Scientist: The target is a type II toxin-antitoxin system RelE family toxin from Shinella sp.

Target sequence: MKKVIYSKHVLKAFNQMPADDVRRIRSKFLQYASDPASMANNVKRLQGLEYYRLRVGDWRAIFREDGLIVDVIKVARRDTIYKGIPE

Starting minibinder sequence: QSVEEIAKAALKNLSKKKQKKFYNEIMDIKKKKASKAAFEKLYKKIVAAAIAQAAAEDGDGGDEAEDKVEDTAQSLLIVYNMIYDGEDYYYYQ

Backbone model:
């Protein structure tokens, strides 16, 4: 099972989110790390990149991975992409 | 992957004219070390262009159109992170 790592920006974003949403996102990443196939409908590769997007409700998490880690680099609510760059 | 490669991928769903225009603007921001606000202004222009392109191709913006806009936006967030957060560090859970 790969380790899930969250960037400093993601940890800061988690502190500003509802606790239930944070728990759901963390749980879905653990599920992905244990059984990627079970998350196939929620994970897409970004076009032309070696980065992926995980969908959890209205949230989108951008991550990359290798053989050892799942590296989560951004989390934002879906609708905020139209309003500007989320912190 | 490099900032250049990711920027090109982010723009791939736009017309070639807009790909060239916006790519040059992104590289200019990087070269001049422009502010985060300058990048955010450009980000909004590019996302607006992606929305317009997707609507023209599908007519009303179905699931595939939304995915293309999200791909553009999320790829630009990676570019933003690479330009402004060059000292990335990670915490184990």
């Amino acid at each position: 099972m790969k380790k899930v790592i969250y960037s400093k920006h993601v940890l800061k974003a988690f502190n500003q989110m509802p606790a239930d949403d944070v728990r759901r996102i963390r749980s879905k990443f653990l599920q992905y790390a244990s059984d990627p196939a079970s998350m196939a409908n929620n994970v897409k590769r970004l076009q032309g990149l070696e980065y992926y997007r995980l969908r959890v409700g209205d949230w989108r998490a951008i991550f990359r991975e290798d053989g050892l880690i799942v590296d989560v680099i951004k989390v934002a609510r879906r609708d905020t992409i139209y309003k500007g760059i989320p912190e | 992957q490099s900032v250049e490669e990711i920027a090109k991928a982010a723009l791939k769903n736009l017309s070639k004219k807009k790909q060239k225009k916006f790519y040059n603007e992104i590289m200019d921001i990087k070269k001049k070390k422009a502010s985060k606000a300058a990048f955010e202004k450009l980000y909004k222009k590019i996302v607006a262009a992606a929305i317009a392109q997707a609507a023209a191709e599908d007519g009303d913006g179905g699931d595939e159109a939304e995915d293309k806009v999200e791909d553009t936006a999320q790829s630009l967030l990676i570019v933003y992170n690479m330009i402004y957060d060059g000292e990335d560090y990670y915490y184990y859970q």

Colleague: All structures and effects here are computed, and none is measured by experiment.

Scientist: The first trial edits the binder's Tyr43 to Ser and Ala73 to Gln. Both touch target Ile81, and Tyr43 also hydrogen-bonds to its backbone and lies against Gly84 and Ile85. What happens?

Colleague: The pair comes out far behind the starting design in the prediction, with no reliable placement on the target. Losing the ring or crowding position 73 could each be responsible.

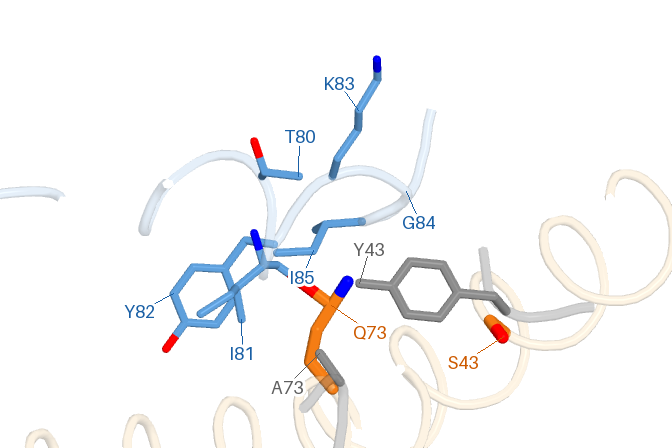
Tyr43 to Ser and Ala73 to Gln near target Ile81, Gly84 and Ile85, with old side chains gray, new ones orange and target residues blue. Only one of the repeated predictions is pictured each time, with dashes for its possible hydrogen bonds; the text follows the consensus of the predictions, so the two can differ.

Scientist: What about Ala73 to Gly alone, at that contact with target Ile81?

Colleague: It falls far behind in the prediction, and the binding arrangement is uncertain. Glycine removes the methyl group and favors helices less, so it may weaken both the contact and the binder's fourth helix.

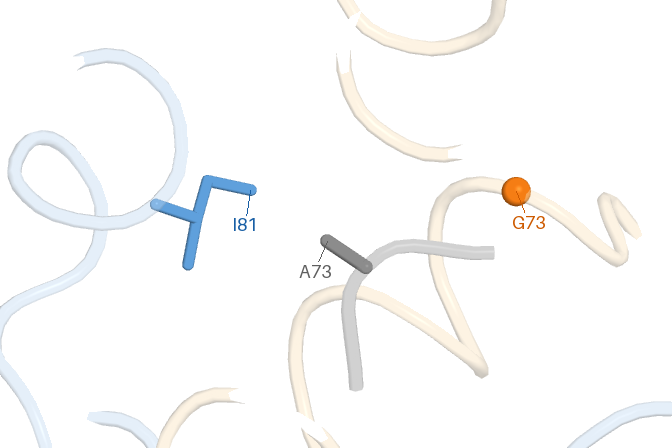
Ala73 to Gly beside target Ile81, with the variant laid onto the earlier design's pose.

Scientist: In the same helix, Glu66 forms a salt bridge with target Arg78. How does Glu66 to Ile fare?

Colleague: Behind the starting design, with no trustworthy model of the complex. Isoleucine cannot pair with arginine's charge, which may be part of the cost.

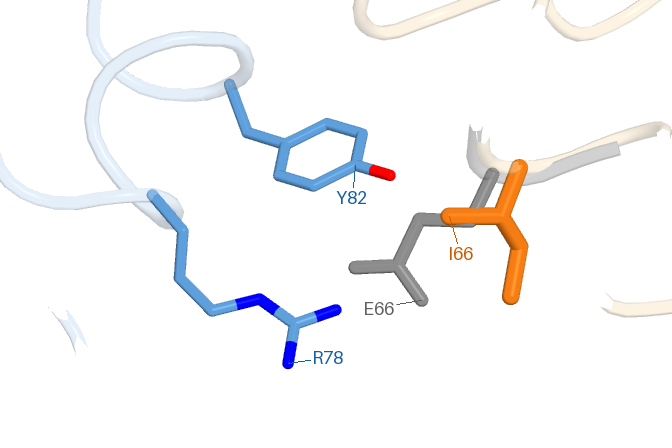
Glu66 to Ile near target Arg78 and Tyr82.

Scientist: Ser75, also in that helix, only grazes target Leu46 and Leu49. And Ser75 to Ile?

Colleague: That comes out ahead in the prediction and becomes the current lead. Ile75 settles against Leu46, Gln47 and Leu49 in a target loop. Covering those leucines with a larger nonpolar group probably outweighs the hydrogen bonds lost from binder Gln1 to target Gly48 and from binder Asn13 to target Gln47.

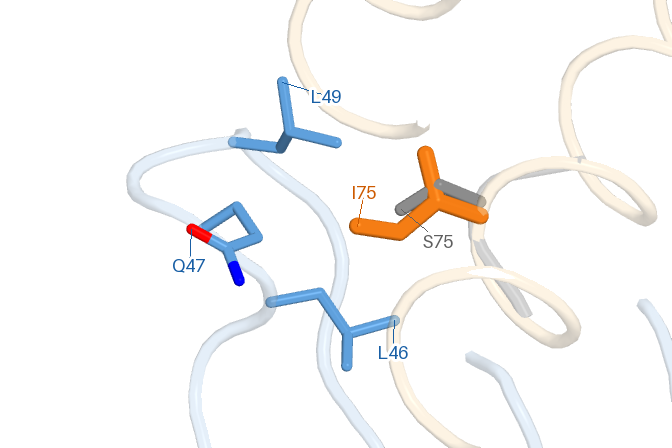
Ser75 to Ile beside target Leu46, Gln47 and Leu49.

Scientist: Next is Gln1 to Ala with Ala73 to Ser. Gln1 touches target Leu49 and Glu50 and hydrogen-bonds to the Glu50 backbone, while Ala73 meets Ile81.

Colleague: The prediction puts this far behind the current lead. Ala1 keeps only a hydrogen bond to Glu50 through its own backbone, and Ser73 still touches Ile81. Lost packing at the binder's tip or a hydroxyl against a nonpolar surface could hurt, but their effects can't be separated.

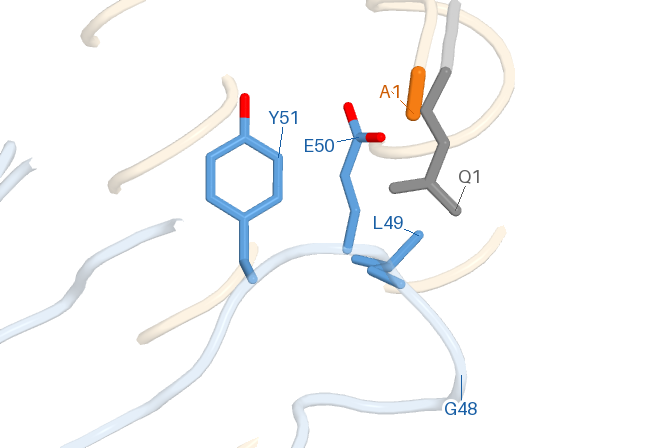
Gln1 to Ala near target Leu49 and Glu50.

Scientist: Take Tyr43 to Val, in the binder's third helix. The tyrosine bonds to the target's Ile81 backbone and covers Gly84 and Ile85.

Colleague: It lands far behind in the prediction. Val43 reaches only Ile85, and binder Glu40 loses its hydrogen bond to that residue's backbone. Valine seems too short to span this stretch, and it has no hydroxyl to offer.

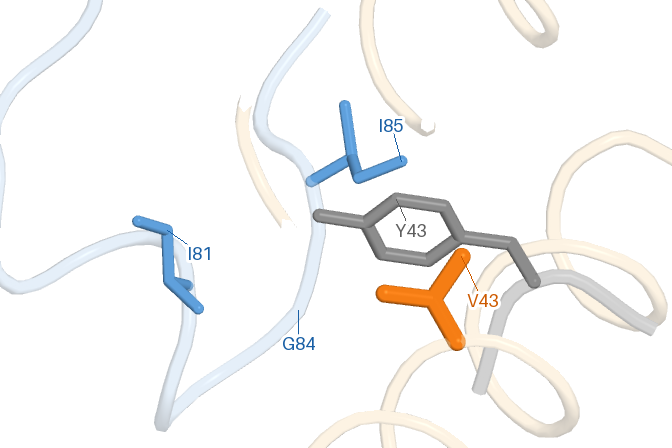
Tyr43 to Val near target Ile81, Gly84 and Ile85.

Scientist: What of Glu70 to Asp with Gln74 to Ala? Glu70 forms salt bridges with target Arg60 and Arg78, and Gln74 rests against Arg53 and Ile62.

Colleague: They come out about level, so the current lead stays. Asp70 pairs with Arg55 and Arg60 and hydrogen-bonds to Tyr82, while Ala74 touches Leu46 and Ile62. Binder Glu66 and Asp67 also gain salt bridges, though some packing is lost elsewhere. The target's clustered arginines appear to accept several arrangements of acids.

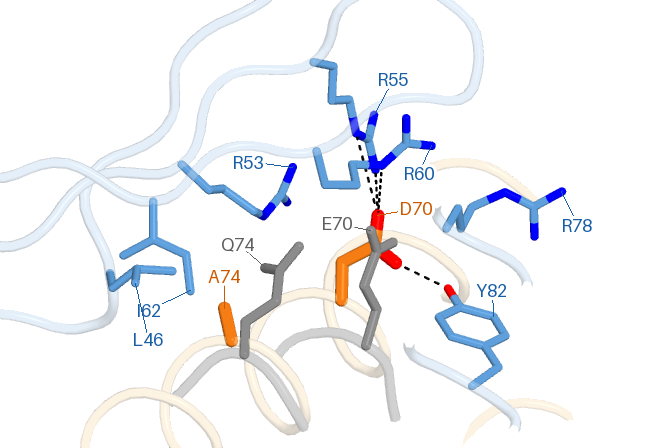
Glu70 to Asp and Gln74 to Ala among target Arg53, Arg55, Arg60, Ile62 and Tyr82.

Scientist: Asn13, in a binder loop, now just brushes target Gln47. Does Asn13 to Gly matter?

Colleague: The prediction is essentially unchanged. Gly13 makes no lasting contact with the target, so the asparagine was probably contributing little.

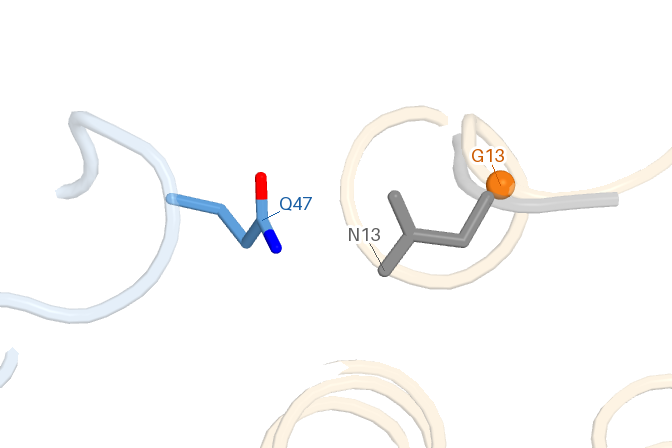
Asn13 to Gly near target Gln47.

Scientist: And Ala73 to Val, where the alanine meets target Ile81?

Colleague: It runs even with the current lead and isn't kept. Val73 touches both Ile81 and Tyr82, while binder Ile51 loses its contact with Tyr82. A slightly larger nonpolar group apparently fits, perhaps exchanging one contact for another.

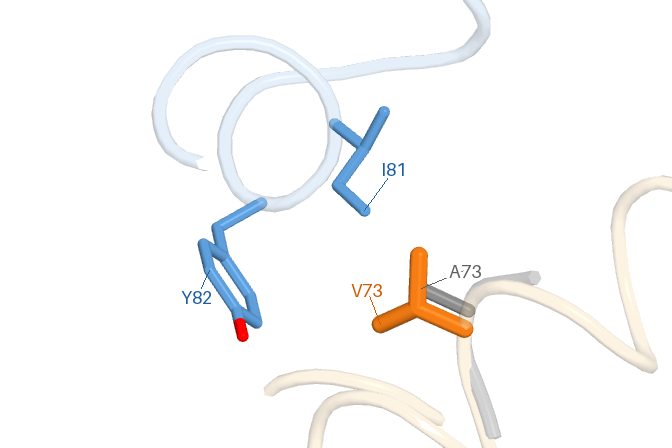
Ala73 to Val beside target Ile81 and Tyr82.

Scientist: Ile6, in the binder's first helix, leans on target Leu49 and Tyr51. What does Ile6 to Leu do?

Colleague: It comes out behind in the prediction. Leu6 keeps the same partners, but binder Gln1 loses its hold on target Glu50, and Glu40 its bond to Ile85, while salt bridges form elsewhere. The different branching may shift the binder's seating, though the local contacts don't explain the result.

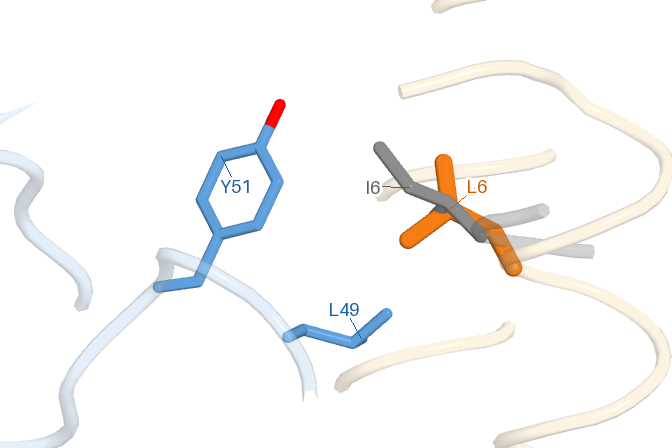
Ile6 to Leu beside target Leu49 and Tyr51.

Scientist: How about Gln1 to Phe? The glutamine lies along target Leu49 and Glu50, bonding to the latter's backbone.

Colleague: Far behind in the prediction. Phe1 touches both residues but makes no hydrogen bond, and Glu40 again loses its bond to target Ile85. New salt bridges to target Arg53 don't compensate. This edge may need a side chain with both reach and polarity.

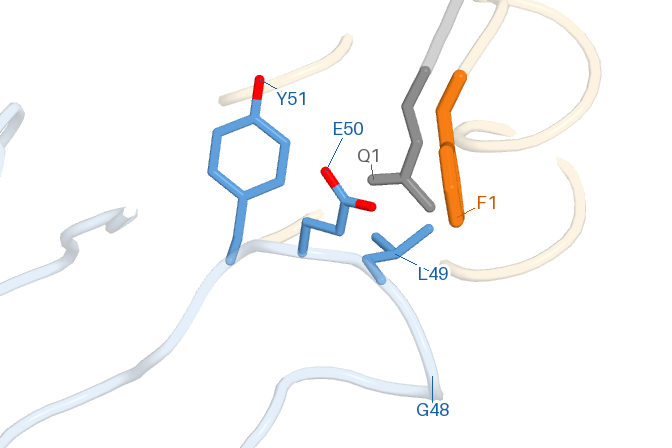
Gln1 to Phe beside target Leu49 and Glu50.

Scientist: Asn81, in the binder's fourth helix, makes glancing contact with target Ile73. What comes of Asn81 to Leu?

Colleague: It moves ahead in the prediction and, with Ile75 retained, becomes the current lead. Leu81 nestles against Ile73 and Lys74 on a target strand. Leucine likely suits the isoleucine and the lysine's hydrocarbon stem better than an amide does, and it also favors helices.

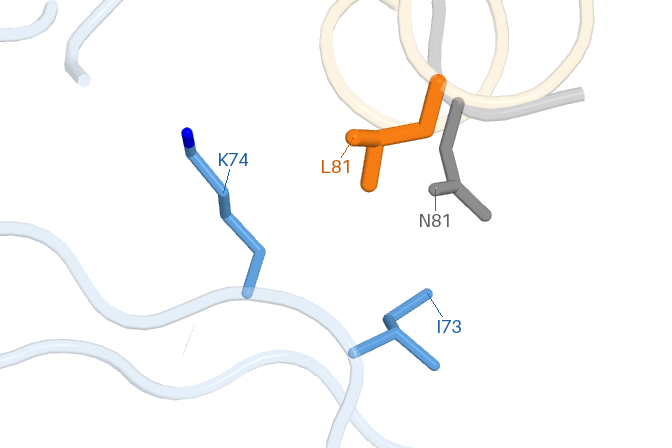
Asn81 to Leu beside target Ile73 and Lys74.

Scientist: Now Glu40 to Arg, in the third helix. The glutamate touches target Gly84 and Ile85 and bonds to the Ile85 backbone.

Colleague: This one falls behind in the prediction. Arg40 keeps that bond and reaches target Glu87, but leaves Gly84, and binder Leu77 loses target Ile62 and Pro86. The longer, oppositely charged side chain may disturb the packing around the target's tail.

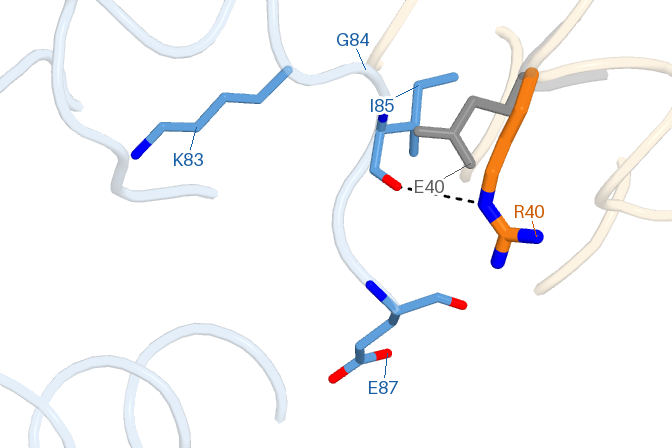
Glu40 to Arg near target Gly84, Ile85 and Glu87.

Scientist: Suppose Phe39 to Ile comes with Glu66 to Asp. Phe39 sits against target Ile85, and Glu66 pairs with Arg78.

Colleague: Together they come out behind in the prediction. Both new residues keep those partners, but binder Tyr43 no longer rests against target Ile81. Smaller side chains may loosen the fit, although neither edit can be blamed individually.

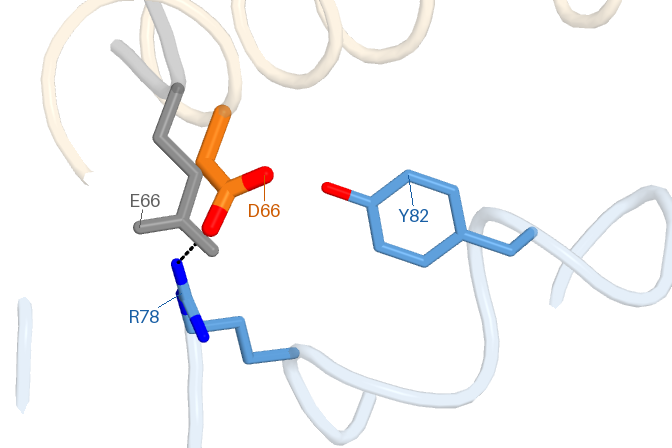
Glu66 to Asp near target Arg78 and Tyr82.

Scientist: Binder Asp85, late in the fourth helix, touches target His9. What about Asp85 to Glu?

Colleague: The prediction shows a tie, and Asp85 stays. Glu85 keeps the contact and hydrogen-bonds to His9. Either acid seems adequate there.

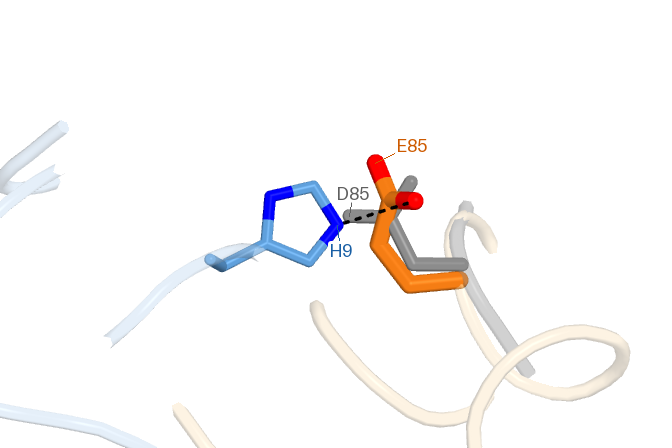
Asp85 to Glu beside target His9.

Scientist: Then Ile51 to Met with Gln74 to Leu. Ile51, in the third helix, meets target Tyr82, and Gln74 meets Arg53 and Ile62.

Colleague: The pair comes out ahead in the prediction, and both edits join the current lead. Met51 stays against Tyr82. Leu74 keeps the glutamine's partners and adds target Ile81, while binder Glu70 trades contact with Ile81 for packing against Arg60. Leucine plausibly fills the nonpolar space between the target's isoleucines, but flexible methionine could contribute too.

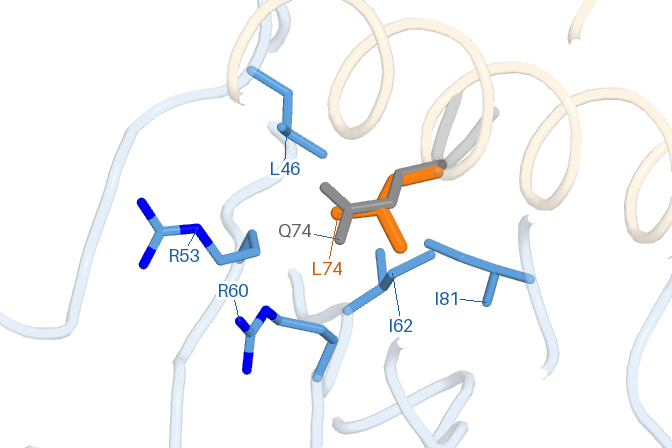
Gln74 to Leu among target Arg53, Ile62 and Ile81.

Scientist: In the binder's tail, what about Tyr89 to Leu with Tyr92 to Asp? Tyr89 has no consistent target partner, and Tyr92 touches Lys8.

Colleague: They finish level in the prediction and aren't carried forward. Leu89 touches target Ile73 and bonds to Arg64 through its own backbone, while Asp92 only skims Ile5. Gains and losses may cancel, or this loop may matter little.

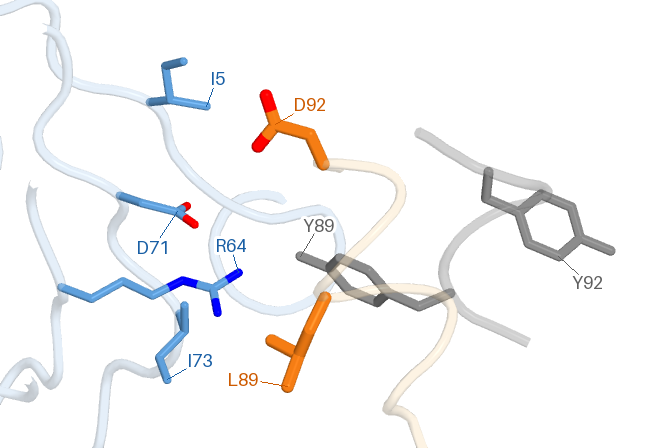
Tyr89 to Leu and Tyr92 to Asp near target Ile5, Arg64 and Ile73, with the old binder laid onto the new pose.

Scientist: And Tyr43 to Phe? The tyrosine contacts target Ile81, Gly84 and Ile85, with a hydrogen bond to the Ile81 backbone.

Colleague: It comes out behind in the prediction. Phe43 still covers Gly84 and Ile85 but loses Ile81, and Glu40's bond to Ile85 goes too. Since only the hydroxyl is removed, its hydrogen bond likely matters. The ring probably helps as well, as valine cost more in an earlier design.

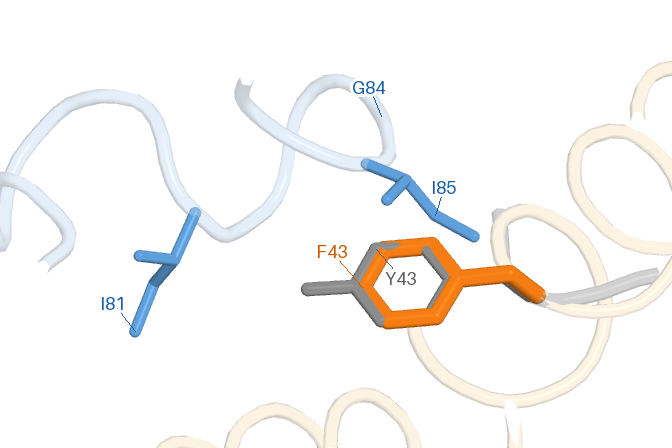
Tyr43 to Phe near target Ile81, Gly84 and Ile85.

Scientist: Which design is best overall?

Colleague: The one combining Ile51 to Met, Gln74 to Leu, Ser75 to Ile and Asn81 to Leu. It comes out far ahead of the start in the prediction, with a confidently modelled interface.

Final sequence: QSVEEIAKAALKNLSKKKQKKFYNEIMDIKKKKASKAAFEKLYKKIVAAAMAQAAAEDGDGGDEAEDKVEDTALILLIVYLMIYDGEDYYYYQ

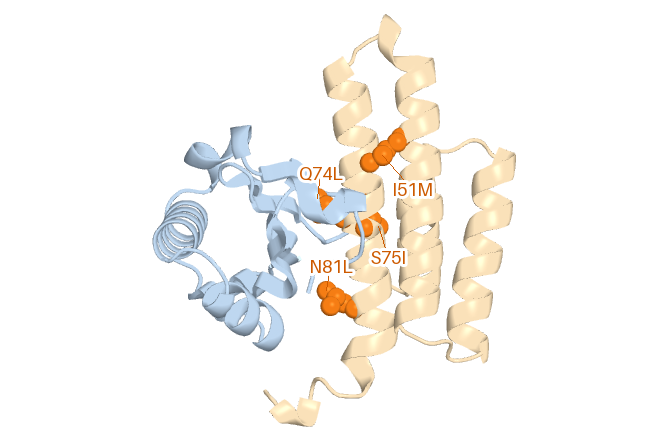
The whole final complex, with the target pale blue, the binder pale orange and side chains that differ from the start as orange spheres.

Scientist: So what does this target want from a binder?

Colleague: The predictions favor a nonpolar face on the binder's fourth helix. Ile75 covers the target's Leu46 and Leu49, and Leu81 covers its Ile73 and Lys74, each replacing a small polar residue that hardly made contact. Leu74, Leu77 and Ile78 gather around target Ile62, and Met51 meets Tyr82, though Leu74 and Met51 are supported only as a pair. Binder position 73 suits alanine or valine against target Ile81.

They also favor specific polar partners: binder Tyr43 for the target's Ile81 backbone, Glu40 for the Ile85 backbone and Gln1 for the Glu50 backbone. Acids at binder positions 67, 70 and 71 complement target Lys44, Arg53, Arg55 and Arg60, and either acid at 85 suits His9. Ile6 and Glu66 are worth keeping, although Glu66 has no clear contact in the final model.

They disfavor glycine at binder position 73, losing the ring or hydroxyl at 43, phenylalanine at 1 and arginine at 40. Extra salt bridges alone don't ensure better predicted binding, especially when hydrogen bonds to the target's backbone are lost.